The chemical problem at this site was to engage a surface crowded with arginine and lysine, yet interrupted by an aspartate, a histidine and a few nonpolar side chains. Covering such polar groups strips away their water, a cost that a binder must repay with new interactions. The surface belonged to a helix-turn-helix domain-containing protein from Streptomyces, and the binder was an antibody Fv. All structures were predicted, and every statement about binding rested on computed assessments of their interfaces, not on measurement.

Target sequence: MSREDENSENEERTVEQLIAEAEALRKRPSAPAEDLPTPEERKRVRKAYGLTQDGLAKLLKVHRITVSAWERGQYDPTGKSRDDYLVLFAHMKKEIGEEGAEA

Starting antibody sequences: VH: QVQLVQSGAEVKKPGASVKVSCKVSGYPFNGLYIHWVRQAPGKGLEWMGGFLPVLGIPIYAQKFQGRVTMTEDTSTDTAYMELSSLRSEDTAVYYCATEPVYDTDDGREDPWGRGTLVTVSS VL: QSALTQPPSASGSPGQSVTISCTGTSSDVEDYNYVSWYQQHPGKAPKLMIYEDSKRASGVPDRFSGSKSGNTASLTVSGLQAEDEADYYCSSTDENTDETVFGTGTKVTVL

Co-folded model of the target and the binder:
Amino acid sequence: MSREDENSENEERTVEQLIAEAEALRKRPSAPAEDLPTPEERKRVRKAYGLTQDGLAKLLKVHRITVSAWERGQYDPTGKSRDDYLVLFAHMKKEIGEEGAEA
Amino acid sequence: QVQLVQSGAEVKKPGASVKVSCKVSGYPFNGLYIHWVRQAPGKGLEWMGGFLPVLGIPIYAQKFQGRVTMTEDTSTDTAYMELSSLRSEDTAVYYCATEPVYDTDDGREDPWGRGTLVTVSS
Amino acid sequence: QSALTQPPSASGSPGQSVTISCTGTSSDVEDYNYVSWYQQHPGKAPKLMIYEDSKRASGVPDRFSGSKSGNTASLTVSGLQAEDEADYYCSSTDENTDETVFGTGTKVTVL
Repeated sequence: MSREDENSENEERTVEQLIAEAEALRKRPSAPAEDLPTPEERKRVRKAYGLTQDGLAKLLKVHRITVSAWERGQYDPTGKSRDDYLVLFAHMKKEIGEEGAEA
Repeated sequence: QVQLVQSGAEVKKPGASVKVSCKVSGYPFNGLYIHWVRQAPGKGLEWMGGFLPVLGIPIYAQKFQGRVTMTEDTSTDTAYMELSSLRSEDTAVYYCATEPVYDTDDGREDPWGRGTLVTVSS
Repeated sequence: QSALTQPPSASGSPGQSVTISCTGTSSDVEDYNYVSWYQQHPGKAPKLMIYEDSKRASGVPDRFSGSKSGNTASLTVSGLQAEDEADYYCSSTDENTDETVFGTGTKVTVL
């Protein structure tokens, strides 16, 4: 999806996007941990983007303590939370000028 | 509506332990974050720790590290707080309190239990 | 250790307004996530009044309002009534320790 499509639609997900997300979840119930940024990078990028743990938790519909556990390396995001988190993380990294940078 | 029923008052001697229970009803137990807060007579609120059942994570206030254990029994939707090596300054009302893990459409109440008085005296 | 400082007391006559401050001691505003406010009458458990800085809990009258600016949160009680005489506590979470922190408490007296 192009940047212009994202801006012009500014709407709920399409059926095609829902199917794409379902296919990603089907492939990812045991996705390798190396797809995730390190706990230290999770915290650094969020703070650099300017989002509080409460703010991120609200977006992901989890408790703040869950986000804190991810950023301390106590747990990794899994299932739907993992997929949504990776989308948000990529966005945050792009906005702080690190698009394509290695974690 | 969430309801919290705490165990009854206790009198303990210094050096003993106390285990306070908090039975939760009217809301999914794994949908809540459970706080334990105490209040000594005439004093303010003091957070002791919290427990997130969905992840099984206890968070203990540094002041109570090594003396407090927070556990749960999902078969009875009951949270527990155990405080060991009791001293007279541990005399307080002990509260459990909840907050929802997920956003709700209808604002929050976040109820507290009525409190459990623990008296520590020689 | 983070601490939330409140004035020890505040007072007003019926119908007036009282504002209670809650100031963090951390050097980083991001360490102060959402602020909640609790009311406690003598011998009773605390009751949630405000959450997420400014949202009123269920059944709380609109004369209670919360706000946050920088490292300071405020609770304003307008149109004071006798039943508003109570202790008030702010609360937040320290991101560095994951501890919930209560403010030092403010006794509100209705004159």

Residues were numbered sequentially along each chain, not by an antibody scheme. Each candidate was compared with the parent sequence, the best design up to that point.

The first candidate carried light-chain N33→R + K55→D. The asparagine had rested against target D54, while the lysine lay near the like-charged target K58. Predicted binding was essentially unchanged, and the parent sequence was kept. Neither new residue held a steady contact. Heavy-chain V101 gained a backbone hydrogen bond with target H63, but light-chain E30 lost its salt bridge to target K47, so gains and losses may have cancelled.

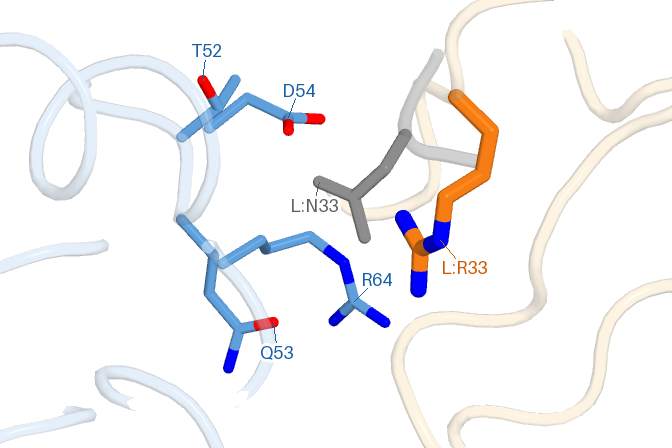
Light-chain N33→R beside target T52, Q53, D54 and R64, with the old side chain gray, the new one orange and target residues blue. Throughout, dashed lines are the polar contacts of just the one model drawn; some don't hold up in repeat predictions, and the text doesn't count them.

In light-chain T93→S + N96→R, both in CDR-L3, the threonine had lain against target R64 and the asparagine had grazed target K43. The pair was computed to be favorable and was carried forward. The serine kept the R64 contact, the arginine formed a backbone hydrogen bond with target R72, and the antibody shifted on the target. The loop may have seated better, although neither replacement was tested alone.

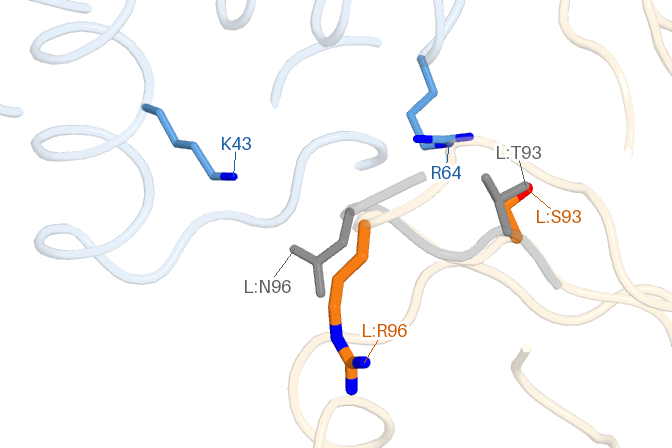
Light-chain T93→S + N96→R with target K43 and R64.

Heavy-chain I59→R + light-chain D98→Y came next. The isoleucine had only brushed target I65, whereas the aspartate formed salt bridges with target R64 and R72, hydrogen-bonded to S68 and touched I65. This candidate was predicted to destabilize the complex severely and was discarded. No reliable binding arrangement emerged. Removing an anion and adding a cation plausibly suited this basic surface poorly.

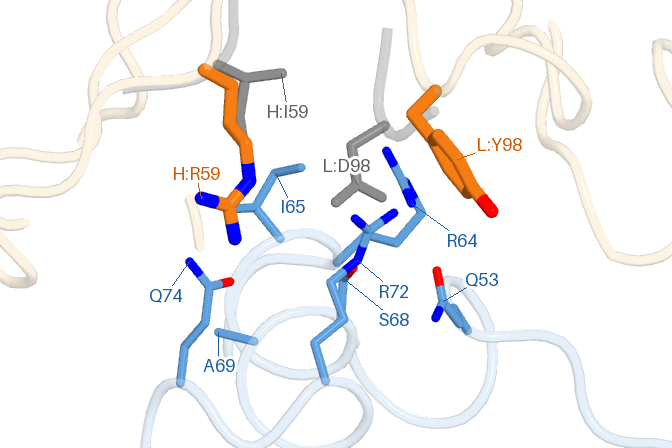
Heavy-chain I59→R + light-chain D98→Y, laid onto the parent pose, with target R64, I65, S68 and R72.

Light-chain Y34→N replaced a CDR-L1 tyrosine that had leaned on target D54 and shared a backbone hydrogen bond with it. The change was predicted to diminish binding and was not retained. The asparagine found no lasting partner, the antibody moved, and neighboring light-chain N33 lost its hydrogen bond to the D54 backbone. The ring may have helped position this loop in a way that a short amide could not.

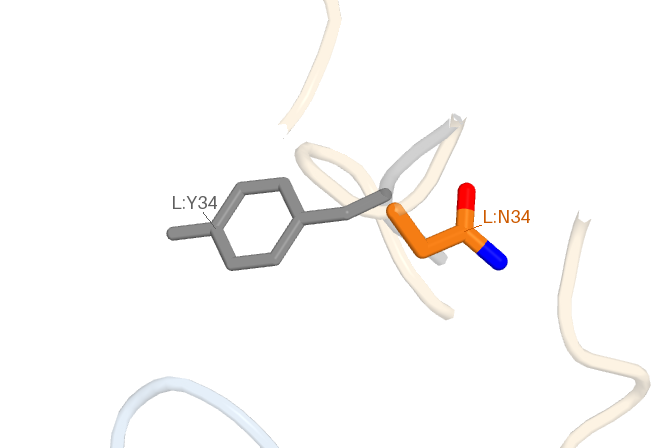
Light-chain Y34→N, with the parent antibody laid onto the new pose and no target residue near enough to draw.

Light-chain D98→Y was then examined alone, again replacing the partner of target R64, I65, S68 and R72. It was computed to be highly unfavorable, and the parent sequence stood. The antibody could not be placed with confidence, so this replacement sufficed for a large loss without any heavy-chain change. Tyrosine can hydrogen-bond, but it is bulky and neutral, and probably could not stand in for a carboxylate between arginines.

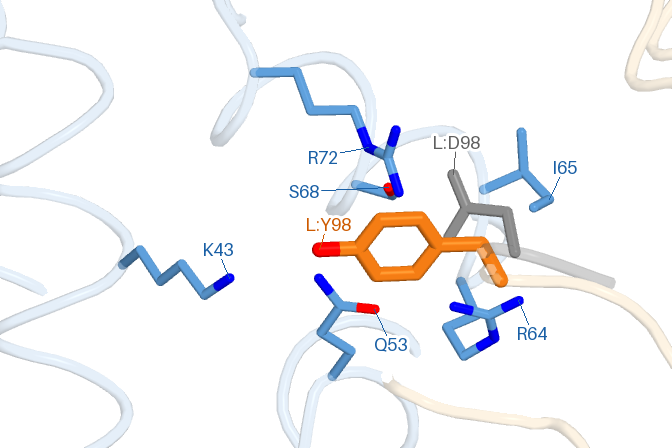
Light-chain D98→Y, laid onto the parent pose, with target R64, I65, S68 and R72.

Heavy-chain L52→F + G56→N altered CDR-H2, where the leucine had touched target I65 and the glycine had no consistent partner. Together they were predicted to stabilize the complex, and both entered the parent sequence. The phenylalanine spanned target H63 and I65, while the asparagine just reached target R26. Heavy-chain P28 and N30 gained contacts around target V15, E16 and I19, although heavy-chain L55 and I57 lost packing against target T66 and Y75, respectively. Broader coverage by the aromatic ring was a plausible contributor, but its effect was not isolated.

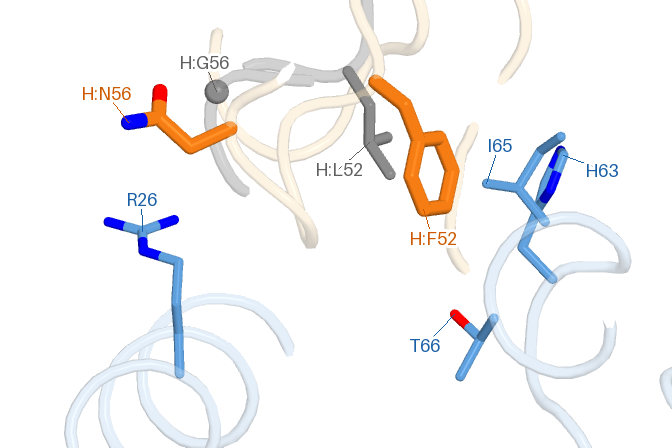
Heavy-chain L52→F + G56→N, with the parent antibody laid onto the new pose, near target R26, H63, I65 and T66.

In heavy-chain Y33→L + light-chain E30→Y, the original tyrosine had contacted target H63, and the glutamate target K47. The combination was computed to be unfavorable and was dropped. Leucine scarcely reached H63, the new tyrosine lay against target G50, and heavy-chain contacts with target V15 and E16 were lost. Poorer coverage of the histidine or removal of an acid near the lysine could have been responsible.

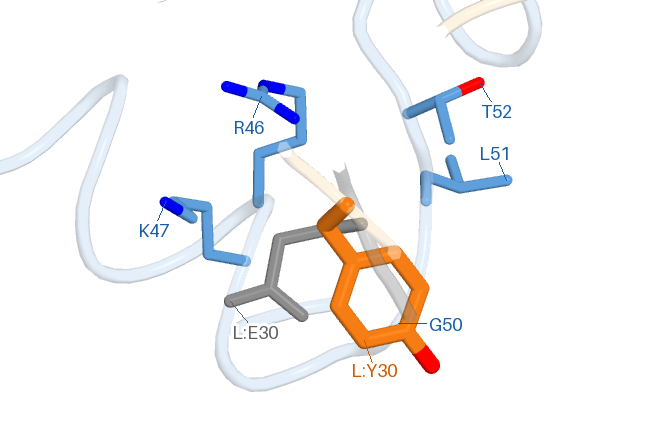
Light-chain E30→Y with target R46, K47, G50, L51 and T52.

Heavy-chain D105→M + light-chain D98→L exchanged aspartates for nonpolar residues. The former had sat near the like-charged target E12, and the latter had engaged target R64, I65, S68 and R72. Binding was predicted to diminish sharply, and neither replacement was kept. With no dependable pose, new contacts could not be assigned. Any relief of repulsion was probably outweighed by the loss of the light-chain salt bridges.

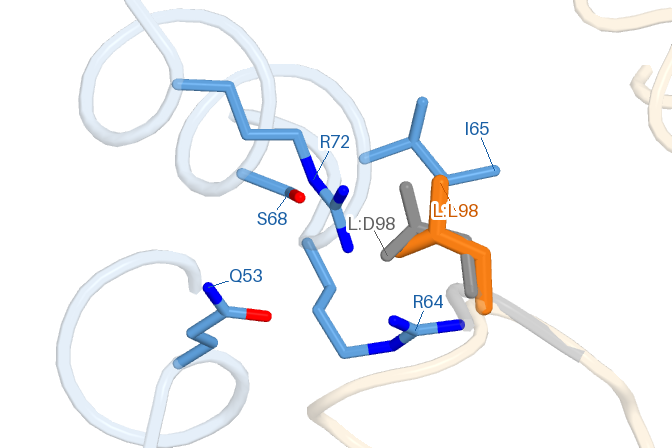
Light-chain D98→L with target Q53, R64, I65, S68 and R72.

Light-chain S93→L + D98→G changed a serine that had rested on target R64, along with the aspartate bridging that arginine and R72. The candidate was predicted to destabilize the complex greatly and was set aside. Its placement on the target was uncertain. Glycine offered the arginines no side chain to pair with, and leucine may also have crowded R64.

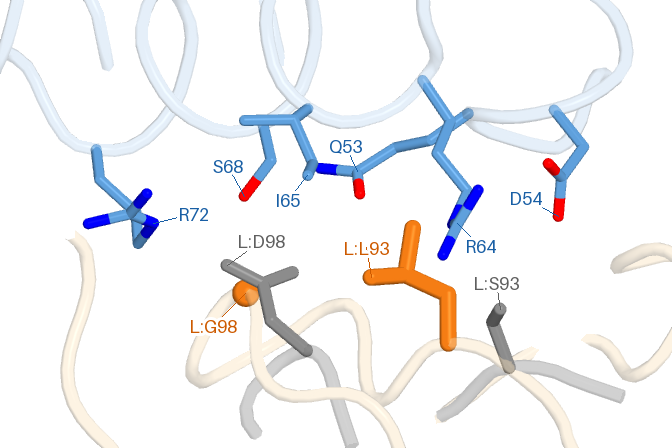
Light-chain S93→L + D98→G with target D54, R64, I65, S68 and R72.

Light-chain T97→W + D98→S involved the same aspartate and the adjacent threonine, which had lightly touched target R72. This pair was computed to be strongly unfavorable, leaving the parent sequence in place. Again no trustworthy complex formed in the prediction. A small hydroxyl group apparently did not substitute for a negative charge, although the bulk of tryptophan could have contributed.

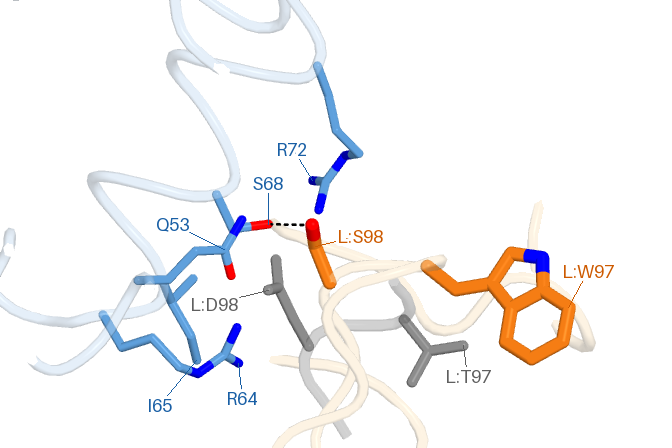
Light-chain T97→W + D98→S with target Q53, R64, I65, S68 and R72.

Heavy-chain Y33→F + light-chain Y34→R replaced the tyrosines that had met target H63 and D54, respectively. The replacements were predicted to diminish binding markedly and were rejected. Yet phenylalanine still lay against H63, and arginine preserved both the packing and the backbone hydrogen bond with D54. The contacts therefore did not explain the result; the missing hydroxyl groups or added positive charge near target K58 remained possibilities.

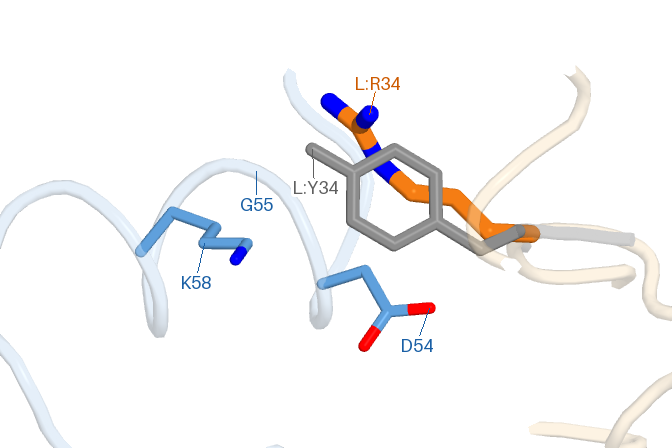
Light-chain Y34→R with target D54, G55 and K58.

In heavy-chain G31→F + light-chain N33→R, the glycine had skimmed target V15 and I19, and the asparagine had touched target D54 and hydrogen-bonded to its backbone. The pair was predicted to destabilize the complex and was not adopted. In a shifted pose, phenylalanine had no stable partner, arginine only grazed target D54 and R64, and CDR-H1 lost packing against target V15, E16 and I19. The same arginine had appeared in an earlier neutral candidate, so the cost may have come from the phenylalanine, or from removing a hydrogen bond that the starting design lacked.

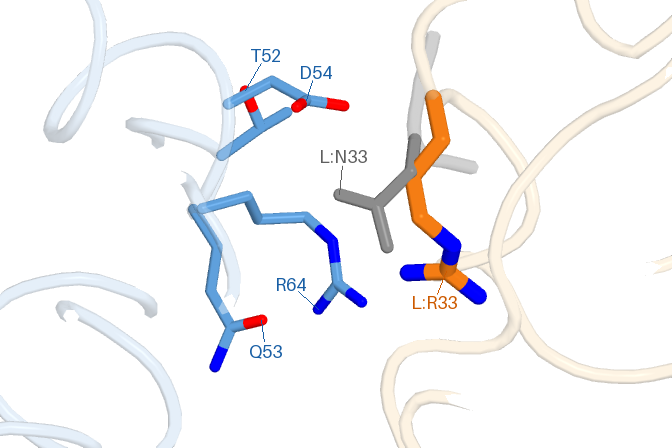
Light-chain N33→R with target T52, Q53, D54 and R64.

Light-chain Y32→L changed a CDR-L1 residue in marginal contact with target T52. It was predicted to boost binding and joined the parent sequence. Leucine was equally peripheral, but hydrogen bonds appeared from light-chain N33 to the target Q53 backbone and from light-chain S93 to target R64. The benefit thus seemed indirect, perhaps because a smaller side chain let nearby residues settle.

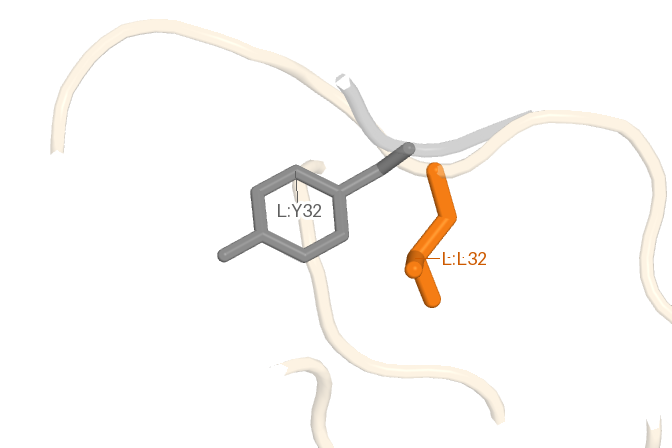
Light-chain Y32→L, with no target residue near enough to draw.

Heavy-chain P28→K + light-chain D98→E followed. The proline had lain against target V15, E16 and I19, and the aspartate had bonded to target R64, S68 and R72. The outcome was computed to be very unfavorable, and the parent sequence was retained. Lysine formed a salt bridge with E16, while glutamate kept the S68 and R72 interactions but lost the bridge to R64. Side-chain length may therefore have mattered as well as charge, though the loss of proline could also have been costly.

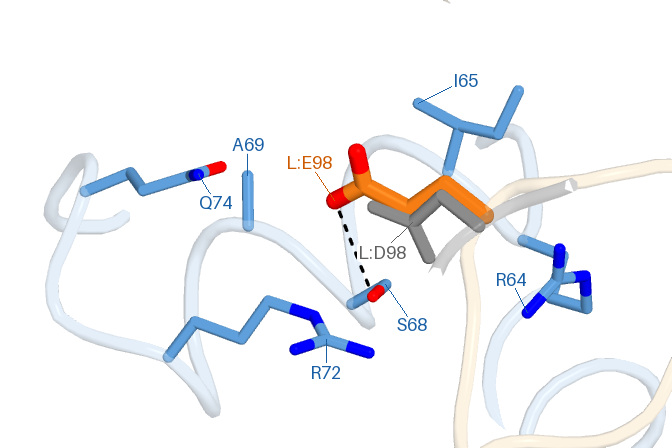
Light-chain D98→E with target R64, I65, S68 and R72.

In heavy-chain D103→S + light-chain T97→P, the CDR-H3 aspartate had formed a salt bridge with target K58, and the threonine had brushed target R72. These replacements were predicted to destabilize the complex substantially and were discarded. Neither new residue maintained contact, the antibody shifted, and heavy-chain packing against target I19, A22 and H63 was reduced. The lost ion pair, or a proline constraining the backbone beside light-chain D98, could have accounted for this.

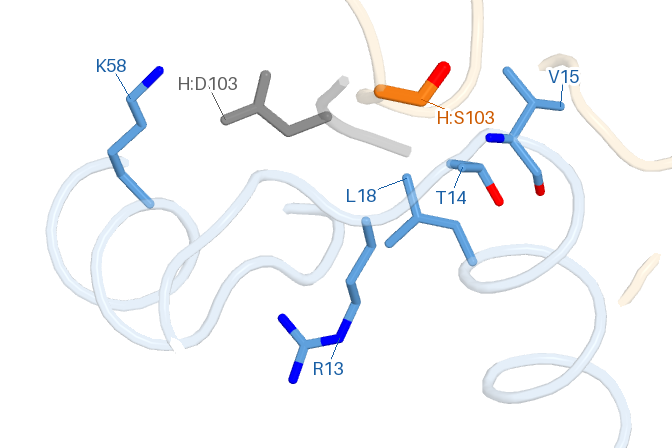
Heavy-chain D103→S with target R13, T14, V15, L18 and K58.

Heavy-chain P58→R replaced a CDR-H2 proline that had no persistent target contact. The replacement was predicted to boost binding and was kept. Arginine likewise had no steady partner, but heavy-chain L55 regained packing against target T66 and a backbone hydrogen bond with Y75, and light-chain E95 bonded to the target Q53 backbone. Heavy-chain contacts with target V15 and E16 were lost. Removing proline may have freed the loop to fit more closely.

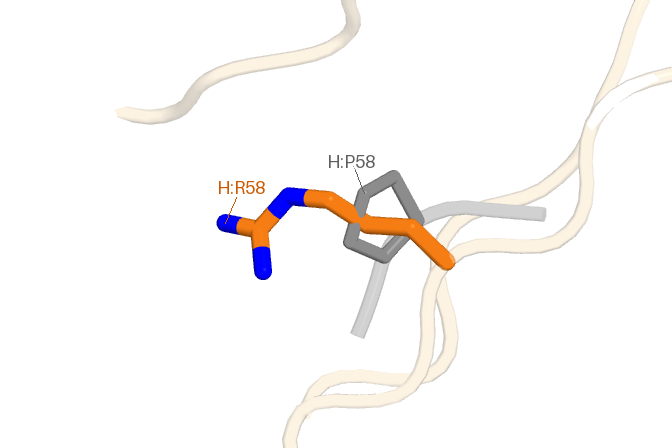
Heavy-chain P58→R, with no target residue near enough to draw.

This candidate was the best overall, combining heavy-chain L52→F + G56→N + P58→R with light-chain Y32→L + T93→S + N96→R. It was computed to be far more favorable than the starting design, and its interface was predicted with confidence.

Final antibody sequences: VH: QVQLVQSGAEVKKPGASVKVSCKVSGYPFNGLYIHWVRQAPGKGLEWMGGFFPVLNIRIYAQKFQGRVTMTEDTSTDTAYMELSSLRSEDTAVYYCATEPVYDTDDGREDPWGRGTLVTVSS VL: QSALTQPPSASGSPGQSVTISCTGTSSDVEDLNYVSWYQQHPGKAPKLMIYEDSKRASGVPDRFSGSKSGNTASLTVSGLQAEDEADYYCSSSDERTDETVFGTGTKVTVL

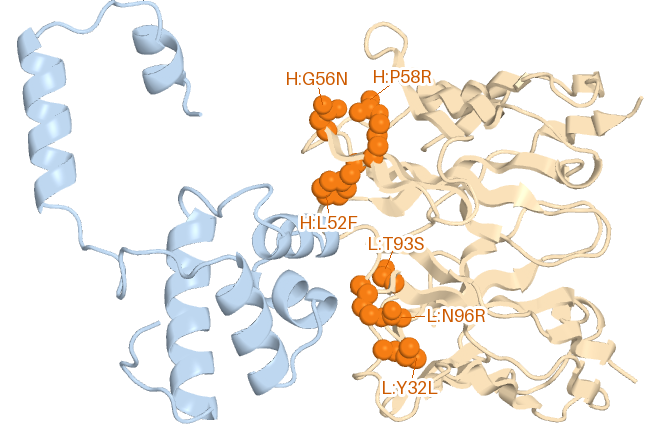
The whole final complex, with the target pale blue, the antibody pale orange and side chains that differ from the start as orange spheres.

The predictions favored, above all, an aspartate at light-chain position 98, paired with target R64 and R72 and hydrogen-bonded to S68. Every candidate lacking it fared far worse, even with glutamate, although only tyrosine was tested alone. Other acids met the surrounding positive charges: light-chain E30 and E95 paired with target K47 and R46, respectively, and light-chain E52 and heavy-chain D103 with target K58.

Around these ion pairs, the favored design placed aromatic rings at heavy-chain positions 33 and 52 over target H63 and I65, with aliphatic heavy-chain L55 and I57 covering target I65, T66 and Y75. Light-chain N33 and Y34 supplied an amide and a ring near target Q53 and D54, and light-chain S93 a small polar partner for target R64. Leucine at light-chain position 32 and arginine at heavy-chain position 58 appeared to help indirectly, while contacts near target V15 and E16 seemed dispensable. The predictions argued against shortening light-chain Y34 and, less certainly because the replacements came in pairs, against removing the other paired acids or altering heavy-chain Y33.